Scientist: One aspartate on a loop of this target, a BON domain-containing protein from Cupriavidus, meets both chains of an antibody Fv.
The target's sequence is: MMQTEIQASTWTSPDEEDELLRERIGTCIAEACGGDMPDGVAVHVVDRQVTITGRVEDSDLSRRIAQAAATPPGILGVTNLLVTRVPSQAQGS
The starting Fv is: VH: QVQLQESGPGLVKPSQTLSLTCSFSGFSLDDVDIRVGWIRQPSGKGLEWLAYILFDDGKYYNPSLKSRLTISKDTSKNQVSLKITSVTAADTAVYFCARLLGPLADYWGQGTLVTVSS VL: DIQMTQSTSSLSASVGDRVTITCRASQRIYNALAWYQQKPGKAVKLLIYYASNLQSGVPSRFSGSGSGTDYTLTISSLQQEDFATYFCQQRNRRPFTFGQGTKLEIK

Co-folded model of the target and the binder:
Amino acid sequence: MMQTEIQASTWTSPDEEDELLRERIGTCIAEACGGDMPDGVAVHVVDRQVTITGRVEDSDLSRRIAQAAATPPGILGVTNLLVTRVPSQAQGS
Amino acid sequence: QVQLQESGPGLVKPSQTLSLTCSFSGFSLDDVDIRVGWIRQPSGKGLEWLAYILFDDGKYYNPSLKSRLTISKDTSKNQVSLKITSVTAADTAVYFCARLLGPLADYWGQGTLVTVSS
Amino acid sequence: DIQMTQSTSSLSASVGDRVTITCRASQRIYNALAWYQQKPGKAVKLLIYYASNLQSGVPSRFSGSGSGTDYTLTISSLQQEDFATYFCQQRNRRPFTFGQGTKLEIK
């Protein structure tokens, strides 16, 4: 029988909580992108705040990644810093 | 417009408690993206973060100073305060408060000098 | 703690020069690196966040690059107002540590 004095939450430091969230976010992004994390995409988590950096092919993929990154519970915000290789076309010229 | 202003005692004697207040405008600590924290710079030395506080009263301290630091906020007054106990000459520095928005420390105060001397 | 090293403490250059300032982390920081400008008596200004993203209102002559443990700040054509001390900071893991600073002196 496990010790009742061991409090899993008290030994899970803020850095460890953020790392667990980062791993779950990576899984969610991979699932939203056909099973694999897109090349050149990085995810950082600090204070339950998510930052996504890198290059992706277009704005639809960038939005899909940001939406997937917000999926795990405990996320307080997502800052999308992805740059698109093929920018969205200008509208109504 | 985002502004932060530090206020402090100027001079503190060794072994006393140093108290600092950051007053800010142009944002609120109720925003989940926002933290306010303290950084110091001893004369001729680099910058060292000390502590920051979140909207939900989550608090993070530099481990090397944690036992001496207390950070608190008064959201209604737009203020964040820092106390450092048992000060020595090593605590002489310019003290800055700063806003952290998401991944950014994007606005800083001008700093206030605190000297620890007999 | 992650230690940040700016190997050059002081650098002299002329207006119009291209200047690079370097910063090395003691371990990989995954581009979670910011650059700041400090002038005496003035609020510190954020220049670059996440290694290469230019903060709003910062002139385009400033740029950042790097990956892994090695990062650079570049000023493509130095101006007189660029006289200042420049600090890097990692934001990958708490405590968010700073480099020791590089003072840029204009000849």
């Amino acid at each position: 029988m496990m010790q009742t004095e061991i409090q899993a939450s008290t030994w899970t430091s803020p850095d460890e909580e953020d790392e667990l969230l980062r791993e779950r976010i990576g899984t969610c992004i991979a699932e939203a992108c056909g099973g694999d994390m897109p090349d050149g995409v990085a995810v950082h988590v600090v204070d339950r705040q998510v930052t996504i950096t890198g290059r992706v092919e277009d704005s639809d993929l960038s939005r899909r990644i940001a939406q997937a990154a917000a999926t795990p519970p405990g996320i307080l915000g997502v800052t999308n810093l992805l740059v698109t290789r093929v920018p969205s076309q200008a509208q109504g010229s | 417009q985002v502004q932060l202003q530090e206020s402090g005692p100027g001079l503190v004697k060794p072994s006393q408690t140093l108290s600092l207040t950051c007053s800010f405008s142009g944002f609120s600590l109720d925003d989940v993206d926002i933290r306010v924290g303290w950084i110091r710079q001893p004369s001729g030395k680099g910058l060292e973060w000390l502590a920051y506080i979140l909207f939900d009263d989550g608090k993070y301290y530099n481990p090397s100073l944690k036992s001496r630091l207390t950070i608190s906020k008064d959201t209604s007054k737009n203020q964040v305060s820092l106390k450092i106990t048992s000060v020595t000459a090593a605590d002489t520095a310019v003290y800055f408060c700063a806003r952290l928005l998401g991944p950014l420390a994007d606005y800083w105060g001008q700093g206030t000098l605190v000297t620890v001397s007999s | 703690d992650i230690q940040m090293t700016q190997s050059t403490s002081s650098l002299s250059a002329s207006v119009g020069d291209r200047v690079t300032i370097t910063c090395r982390a003691s371990q990989r920081i995954y581009n979670a690196l910011a650059w700041y400008q400090q002038k005496p008596g003035k609020a510190v200004k954020l220049l670059i966040y996440y290694a290469s993203n230019l903060q709003s209102g910062v002139p385009s002559r400033f740029s950042g690059s790097g990956s892994g443990t090695d990062y650079t700040l570049t000023i493509s054509s130095l101006q007189q107002e660029d006289f200042a001390t420049y600090f890097c900071q990692q934001r990958n893991r708490r405590p968010f540590t700073f480099g020791q600073g590089t003072k840029l002196e204009i000849k």

Colleague: That is target Asp47, numbering sequentially along each chain. The site also spans neighbouring strands and an acidic helical patch. All structures and changes in binding here are computed from modelled interfaces, not measured.

Scientist: With that Fv as the baseline, what does heavy Y60K in CDR-H2 do?

Colleague: The predicted effect is neutral. The tyrosine has no stable contact, while lysine rests on target Pro14 and forms a salt bridge with Asp47, which heavy Leu54 now touches too. These additions bring no clear benefit, so the baseline stays.

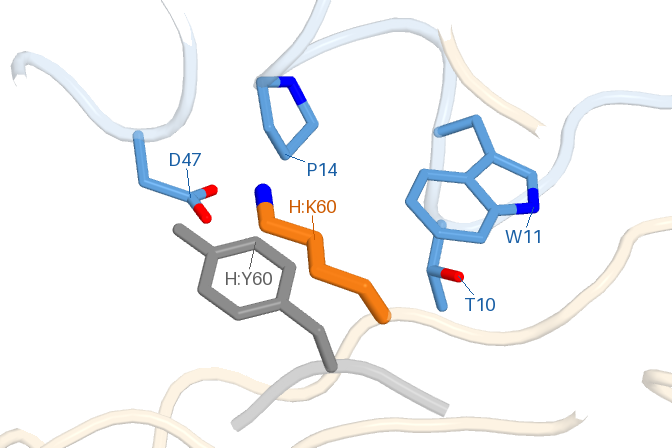
Heavy Y60K near target Pro14 and Asp47, with the old side chain gray, the new one orange and target residues blue. The close-ups each come from a single predicted structure, whose polar contacts are dashed; only those that persist from model to model count as bonds in the text.

Scientist: And heavy D56A, in the same loop?

Colleague: Its predicted effect is strongly negative. Heavy Asp56 pairs with target Arg48, and the mutant has no reliable binding pose, plausibly because alanine cannot supply that charge.

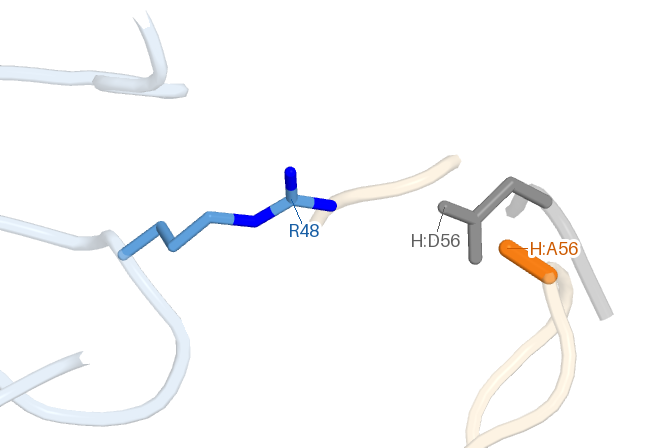
Heavy D56A beside target Arg48.

Scientist: What about heavy R35Y in CDR-H1?

Colleague: The prediction is strongly negative again. Heavy Arg35 forms a salt bridge with target Asp47. Uncharged tyrosine cannot, which may explain why the complex becomes uncertain.

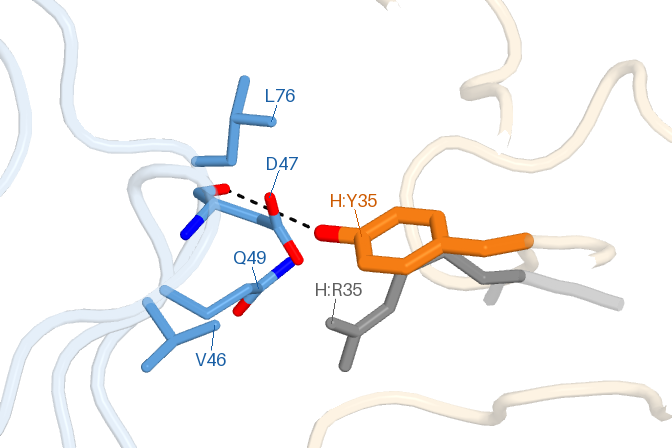
Heavy R35Y with target Val46, Asp47, Gln49 and Leu76.

Scientist: How does heavy F55W in CDR-H2 fare?

Colleague: This swap has a negative predicted effect. Phenylalanine lies against target Leu76, whereas the mutant cannot be placed with confidence. Tryptophan may be too bulky for that hydrophobic contact.

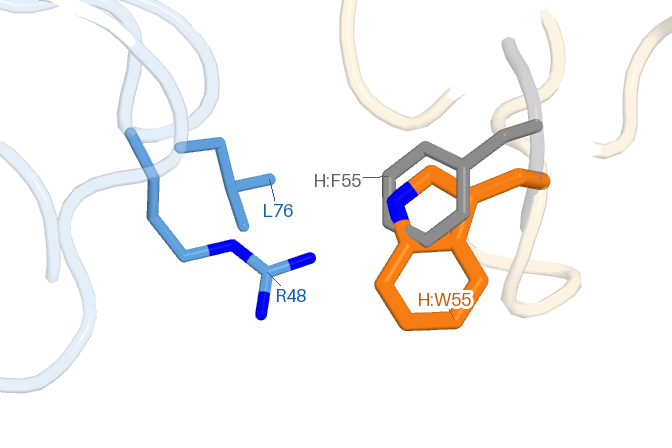
Heavy F55W near target Arg48 and Leu76.

Scientist: Suppose we pair CDR-H3 and CDR-L2 swaps, heavy P103K/light Y50N?

Colleague: Together their predicted effect is strongly negative. Heavy Pro103 sits against target Thr79, and light Tyr50 covers target His44, Thr51, Thr53 and Leu81. No dependable pose remains. Polar replacements probably sacrifice packing, though either could be responsible.

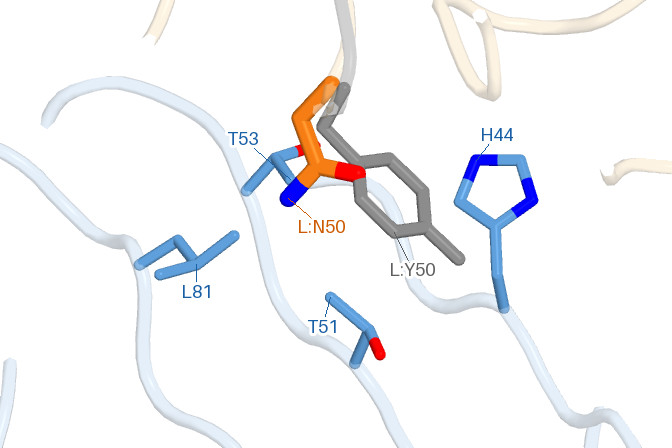
Light Y50N, overlaid on the earlier design's pose, with target His44, Thr51, Thr53 and Leu81.

Scientist: What happens with light A32V in CDR-L1?

Colleague: The predicted effect is negative. Alanine only grazes target His44, yet valine leaves the pose unresolved. Perhaps there is little room for a branched side chain.

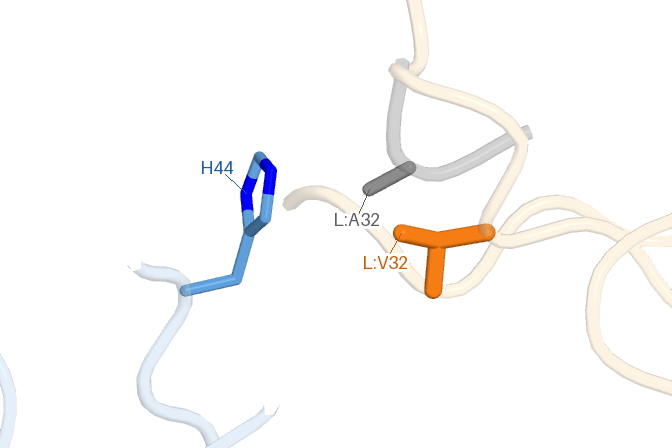
Light A32V beside target His44.

Scientist: And heavy V32I/light R94N, in CDR-H1 and CDR-L3?

Colleague: That mutant comes out strongly negative in the prediction. Heavy Val32 hydrogen-bonds to target Gln49 through its backbone, which isoleucine could also do. Light Arg94 forms salt bridges with target Asp15, Asp18 and Asp47. Losing that charge is the likelier reason no convincing complex emerges, but the swaps are not separated.

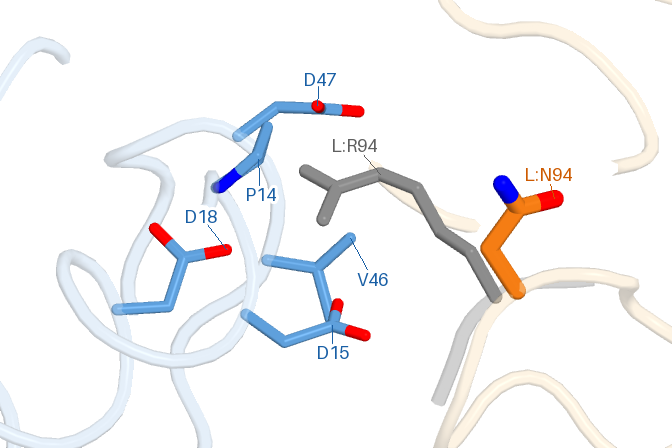
Light R94N, overlaid on the earlier design's pose, with target Asp15, Asp18 and Asp47.

Scientist: What if the charges stay the same, as in heavy R35K/D56E?

Colleague: The pair has a negative predicted effect. The original residues bridge to target Asp47 and Arg48 respectively, while the mutant's placement is uncertain. Reach and shape seem to matter, beyond charge, at one or both positions.

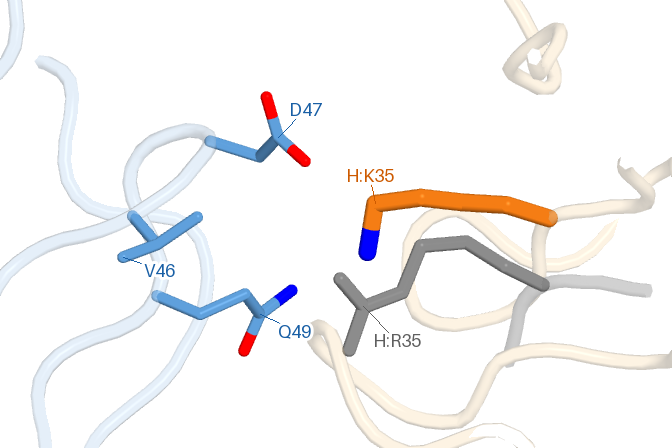
Heavy R35K with target Val46, Asp47 and Gln49.

Scientist: How about heavy Y60R?

Colleague: The predicted effect is positive, and this becomes the baseline. Where tyrosine has no lasting contact, arginine lies against target Pro14 and bridges to Asp47. Heavy Leu54 also meets that aspartate, and heavy Arg35 hydrogen-bonds to its backbone. Lysine makes similar contacts without a gain, so arginine's broad guanidinium group may fit better.

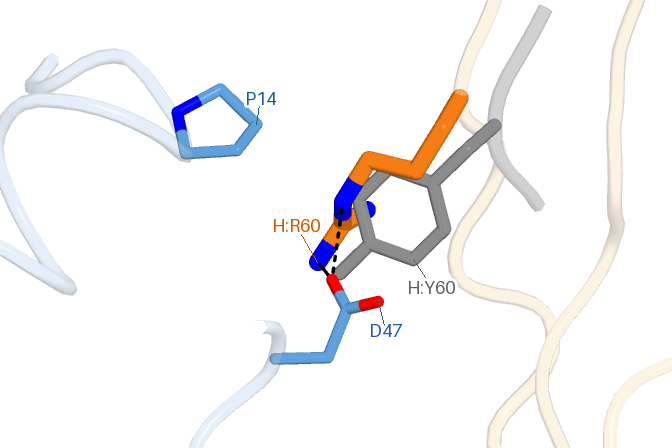
Heavy Y60R with target Pro14 and Asp47.

Scientist: What does light N92Y in CDR-L3 do?

Colleague: Its predicted effect is neutral, so it is not kept. Asparagine and tyrosine both merely brush target His44.

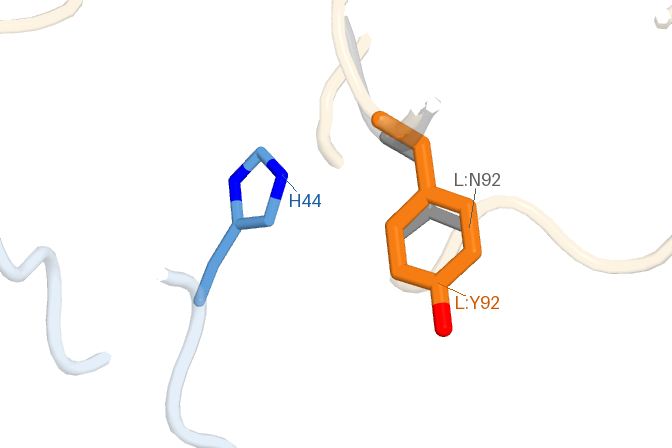
Light N92Y beside target His44.

Scientist: And light Y50I?

Colleague: The prediction is essentially unchanged, and the baseline stands. Isoleucine keeps target His44 and Thr51 but gives up Thr53 and Leu81. Elsewhere, heavy Pro103 gains packing against target His44 and Thr51, and light Tyr30 against target Arg22, while heavy Phe55 leaves target Leu76 and some backbone hydrogen bonds disappear. Gains and losses may cancel.

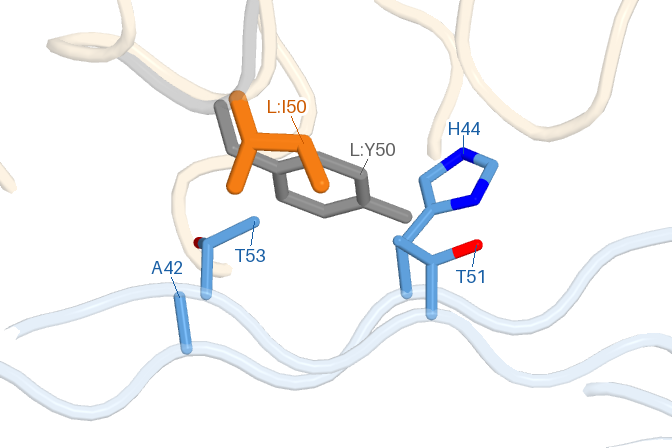
Light Y50I, with the old binder overlaid on the new pose, near target Ala42, His44, Thr51 and Thr53.

Scientist: What comes of heavy Y52L/R60F, both in CDR-H2?

Colleague: A strongly negative predicted effect. Heavy Tyr52 touches and hydrogen-bonds to target Asp47, and heavy Arg60 pairs with its charge. The mutant has no trustworthy pose. Hydrophobic side chains presumably suit that carboxylate poorly, though each swap's share is unknown.

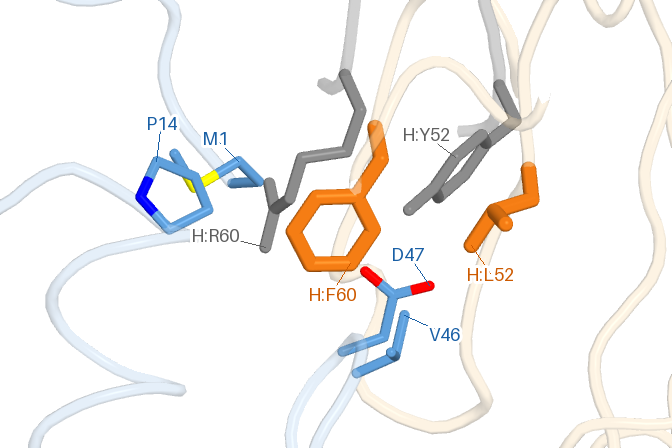
Heavy Y52L/R60F near target Pro14, Val46 and Asp47.

Scientist: How does heavy V32K/light N92Y compare?

Colleague: The predicted effect is positive, and both swaps join the baseline. Heavy Lys32 keeps the backbone bond to target Gln49 and adds packing against Leu76, probably through its long hydrocarbon stem. Light Tyr92 now packs against target His44 and bonds to it through the backbone, as light Tyr30 loses its own such bond. Light Tyr50 also hydrogen-bonds to that histidine, and heavy Pro103 meets target Thr79. Since light N92Y alone is neutral, the gain seems to need the lysine, alone or in combination.

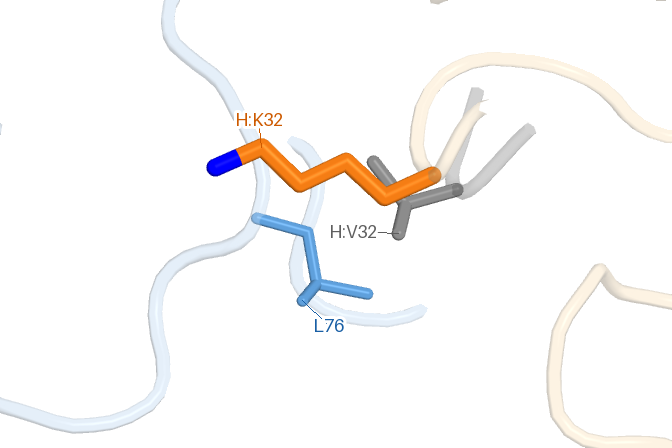
Heavy V32K beside target Leu76.

Scientist: What about light Y92R?

Colleague: It is neutral in the prediction, so tyrosine stays. Arginine trades the ring's packing for hydrogen bonds to target His44 and the Val43 backbone, but sits near target Arg22. Repulsion between like charges may offset those bonds.

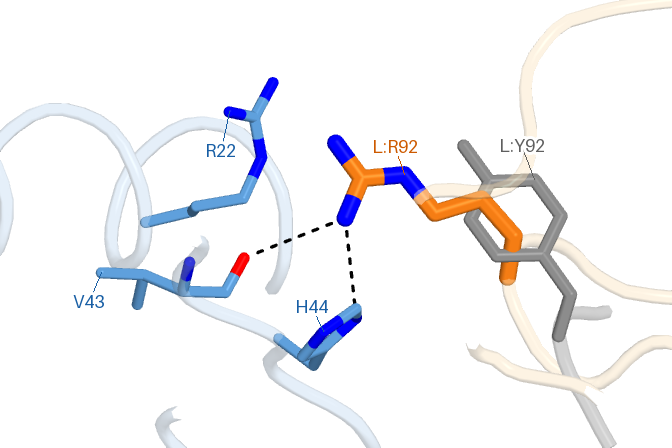
Light Y92R with target Arg22, Val43 and His44.

Scientist: And heavy Y52R/light Y50F?

Colleague: Here the predicted effect is strongly negative. Heavy Arg52 replaces tyrosine's hydrogen bond and packing with a salt bridge to target Asp47, while heavy Arg60 loses its own. Light Phe50 keeps the ring's packing but cannot hydrogen-bond to target His44, and light Tyr92 loses its hold there too. Crowded positive charges, the missing hydroxyl, or both could be the cause.

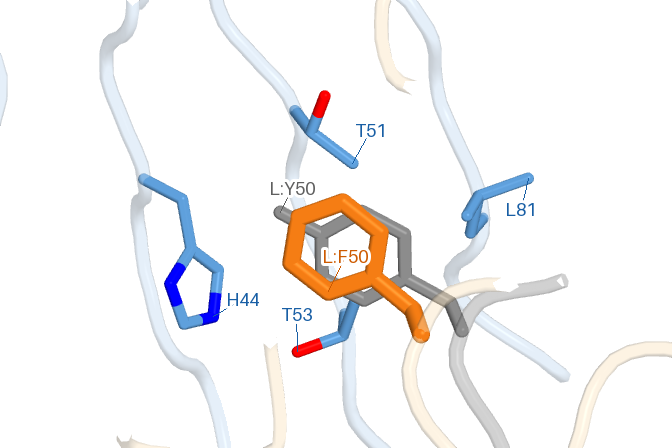
Light Y50F with target His44, Thr51, Thr53 and Leu81.

Scientist: What does light F96I in CDR-L3 do?

Colleague: The swap has a strongly negative predicted effect. Phenylalanine only skims target Val46 in this baseline, yet isoleucine leaves no well-defined complex. That slight contact does not explain the loss; the ring may support the surrounding loops.

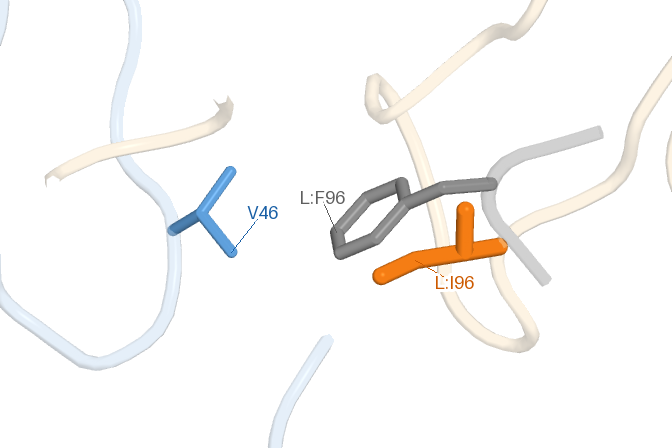
Light F96I beside target Val46.

Scientist: And light R91V, in the same loop?

Colleague: Its predicted effect is positive, making it the new baseline. Arginine hardly reaches target His44 and Val46, and valine only grazes Val46. Around it, heavy Arg35 gains a hydrogen bond to the target Val46 backbone, and heavy Pro103 shifts from target Thr79 to Val46. Light Tyr30 regains its bond to target His44 as light Tyr50 and Tyr92 lose theirs. The benefit looks indirect, with a smaller, uncharged residue perhaps letting the loops settle.

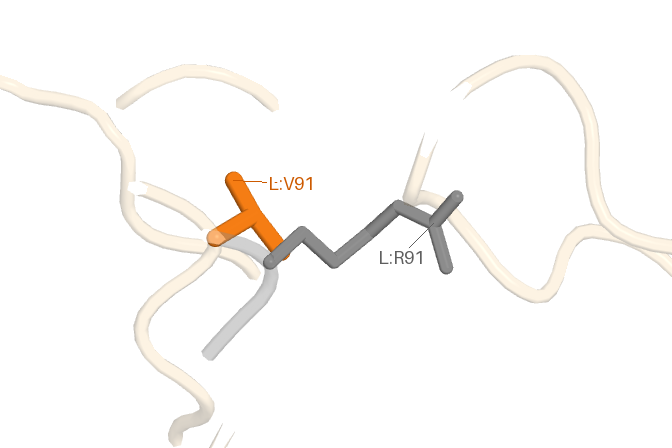
Light R91V, with no target residue near enough to draw.

Scientist: Which mutant ranks highest overall?

Colleague: The one with heavy V32K/Y60R and light R91V/N92Y. Its modelled interface is confident, and the predicted effect relative to the start is strongly positive.
Its sequence is: VH: QVQLQESGPGLVKPSQTLSLTCSFSGFSLDDKDIRVGWIRQPSGKGLEWLAYILFDDGKRYNPSLKSRLTISKDTSKNQVSLKITSVTAADTAVYFCARLLGPLADYWGQGTLVTVSS VL: DIQMTQSTSSLSASVGDRVTITCRASQRIYNALAWYQQKPGKAVKLLIYYASNLQSGVPSRFSGSGSGTDYTLTISSLQQEDFATYFCQQVYRRPFTFGQGTKLEIK

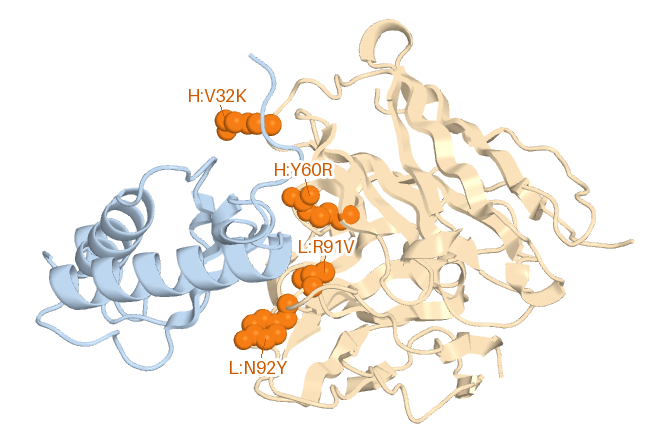
The final complex, with the target pale blue, the binder pale orange and side chains differing from the start as orange spheres.

Scientist: So what does this target want from a binder?

Colleague: The predictions favor surrounding target Asp47 with arginines at heavy 35, heavy 60 and light 94, the last also reaching target Asp15 and Asp18, plus a hydrogen-bonding tyrosine at heavy 52. For packing, they favor heavy Phe55 and Lys32 against target Leu76, light Phe96 and heavy Pro103 against target Val46, and tyrosine or isoleucine at light 50 over the strands. Light 91 does better with valine than arginine. Heavy Asp56 is worth keeping, although its bridge to target Arg48 is not among the final contacts.

They disfavor extra bulk at light 32 or heavy 55, isoleucine at light 96, and mutants that strip polar partners from target Asp47. Charge alone seems insufficient there: each side chain also needs suitable reach and shape.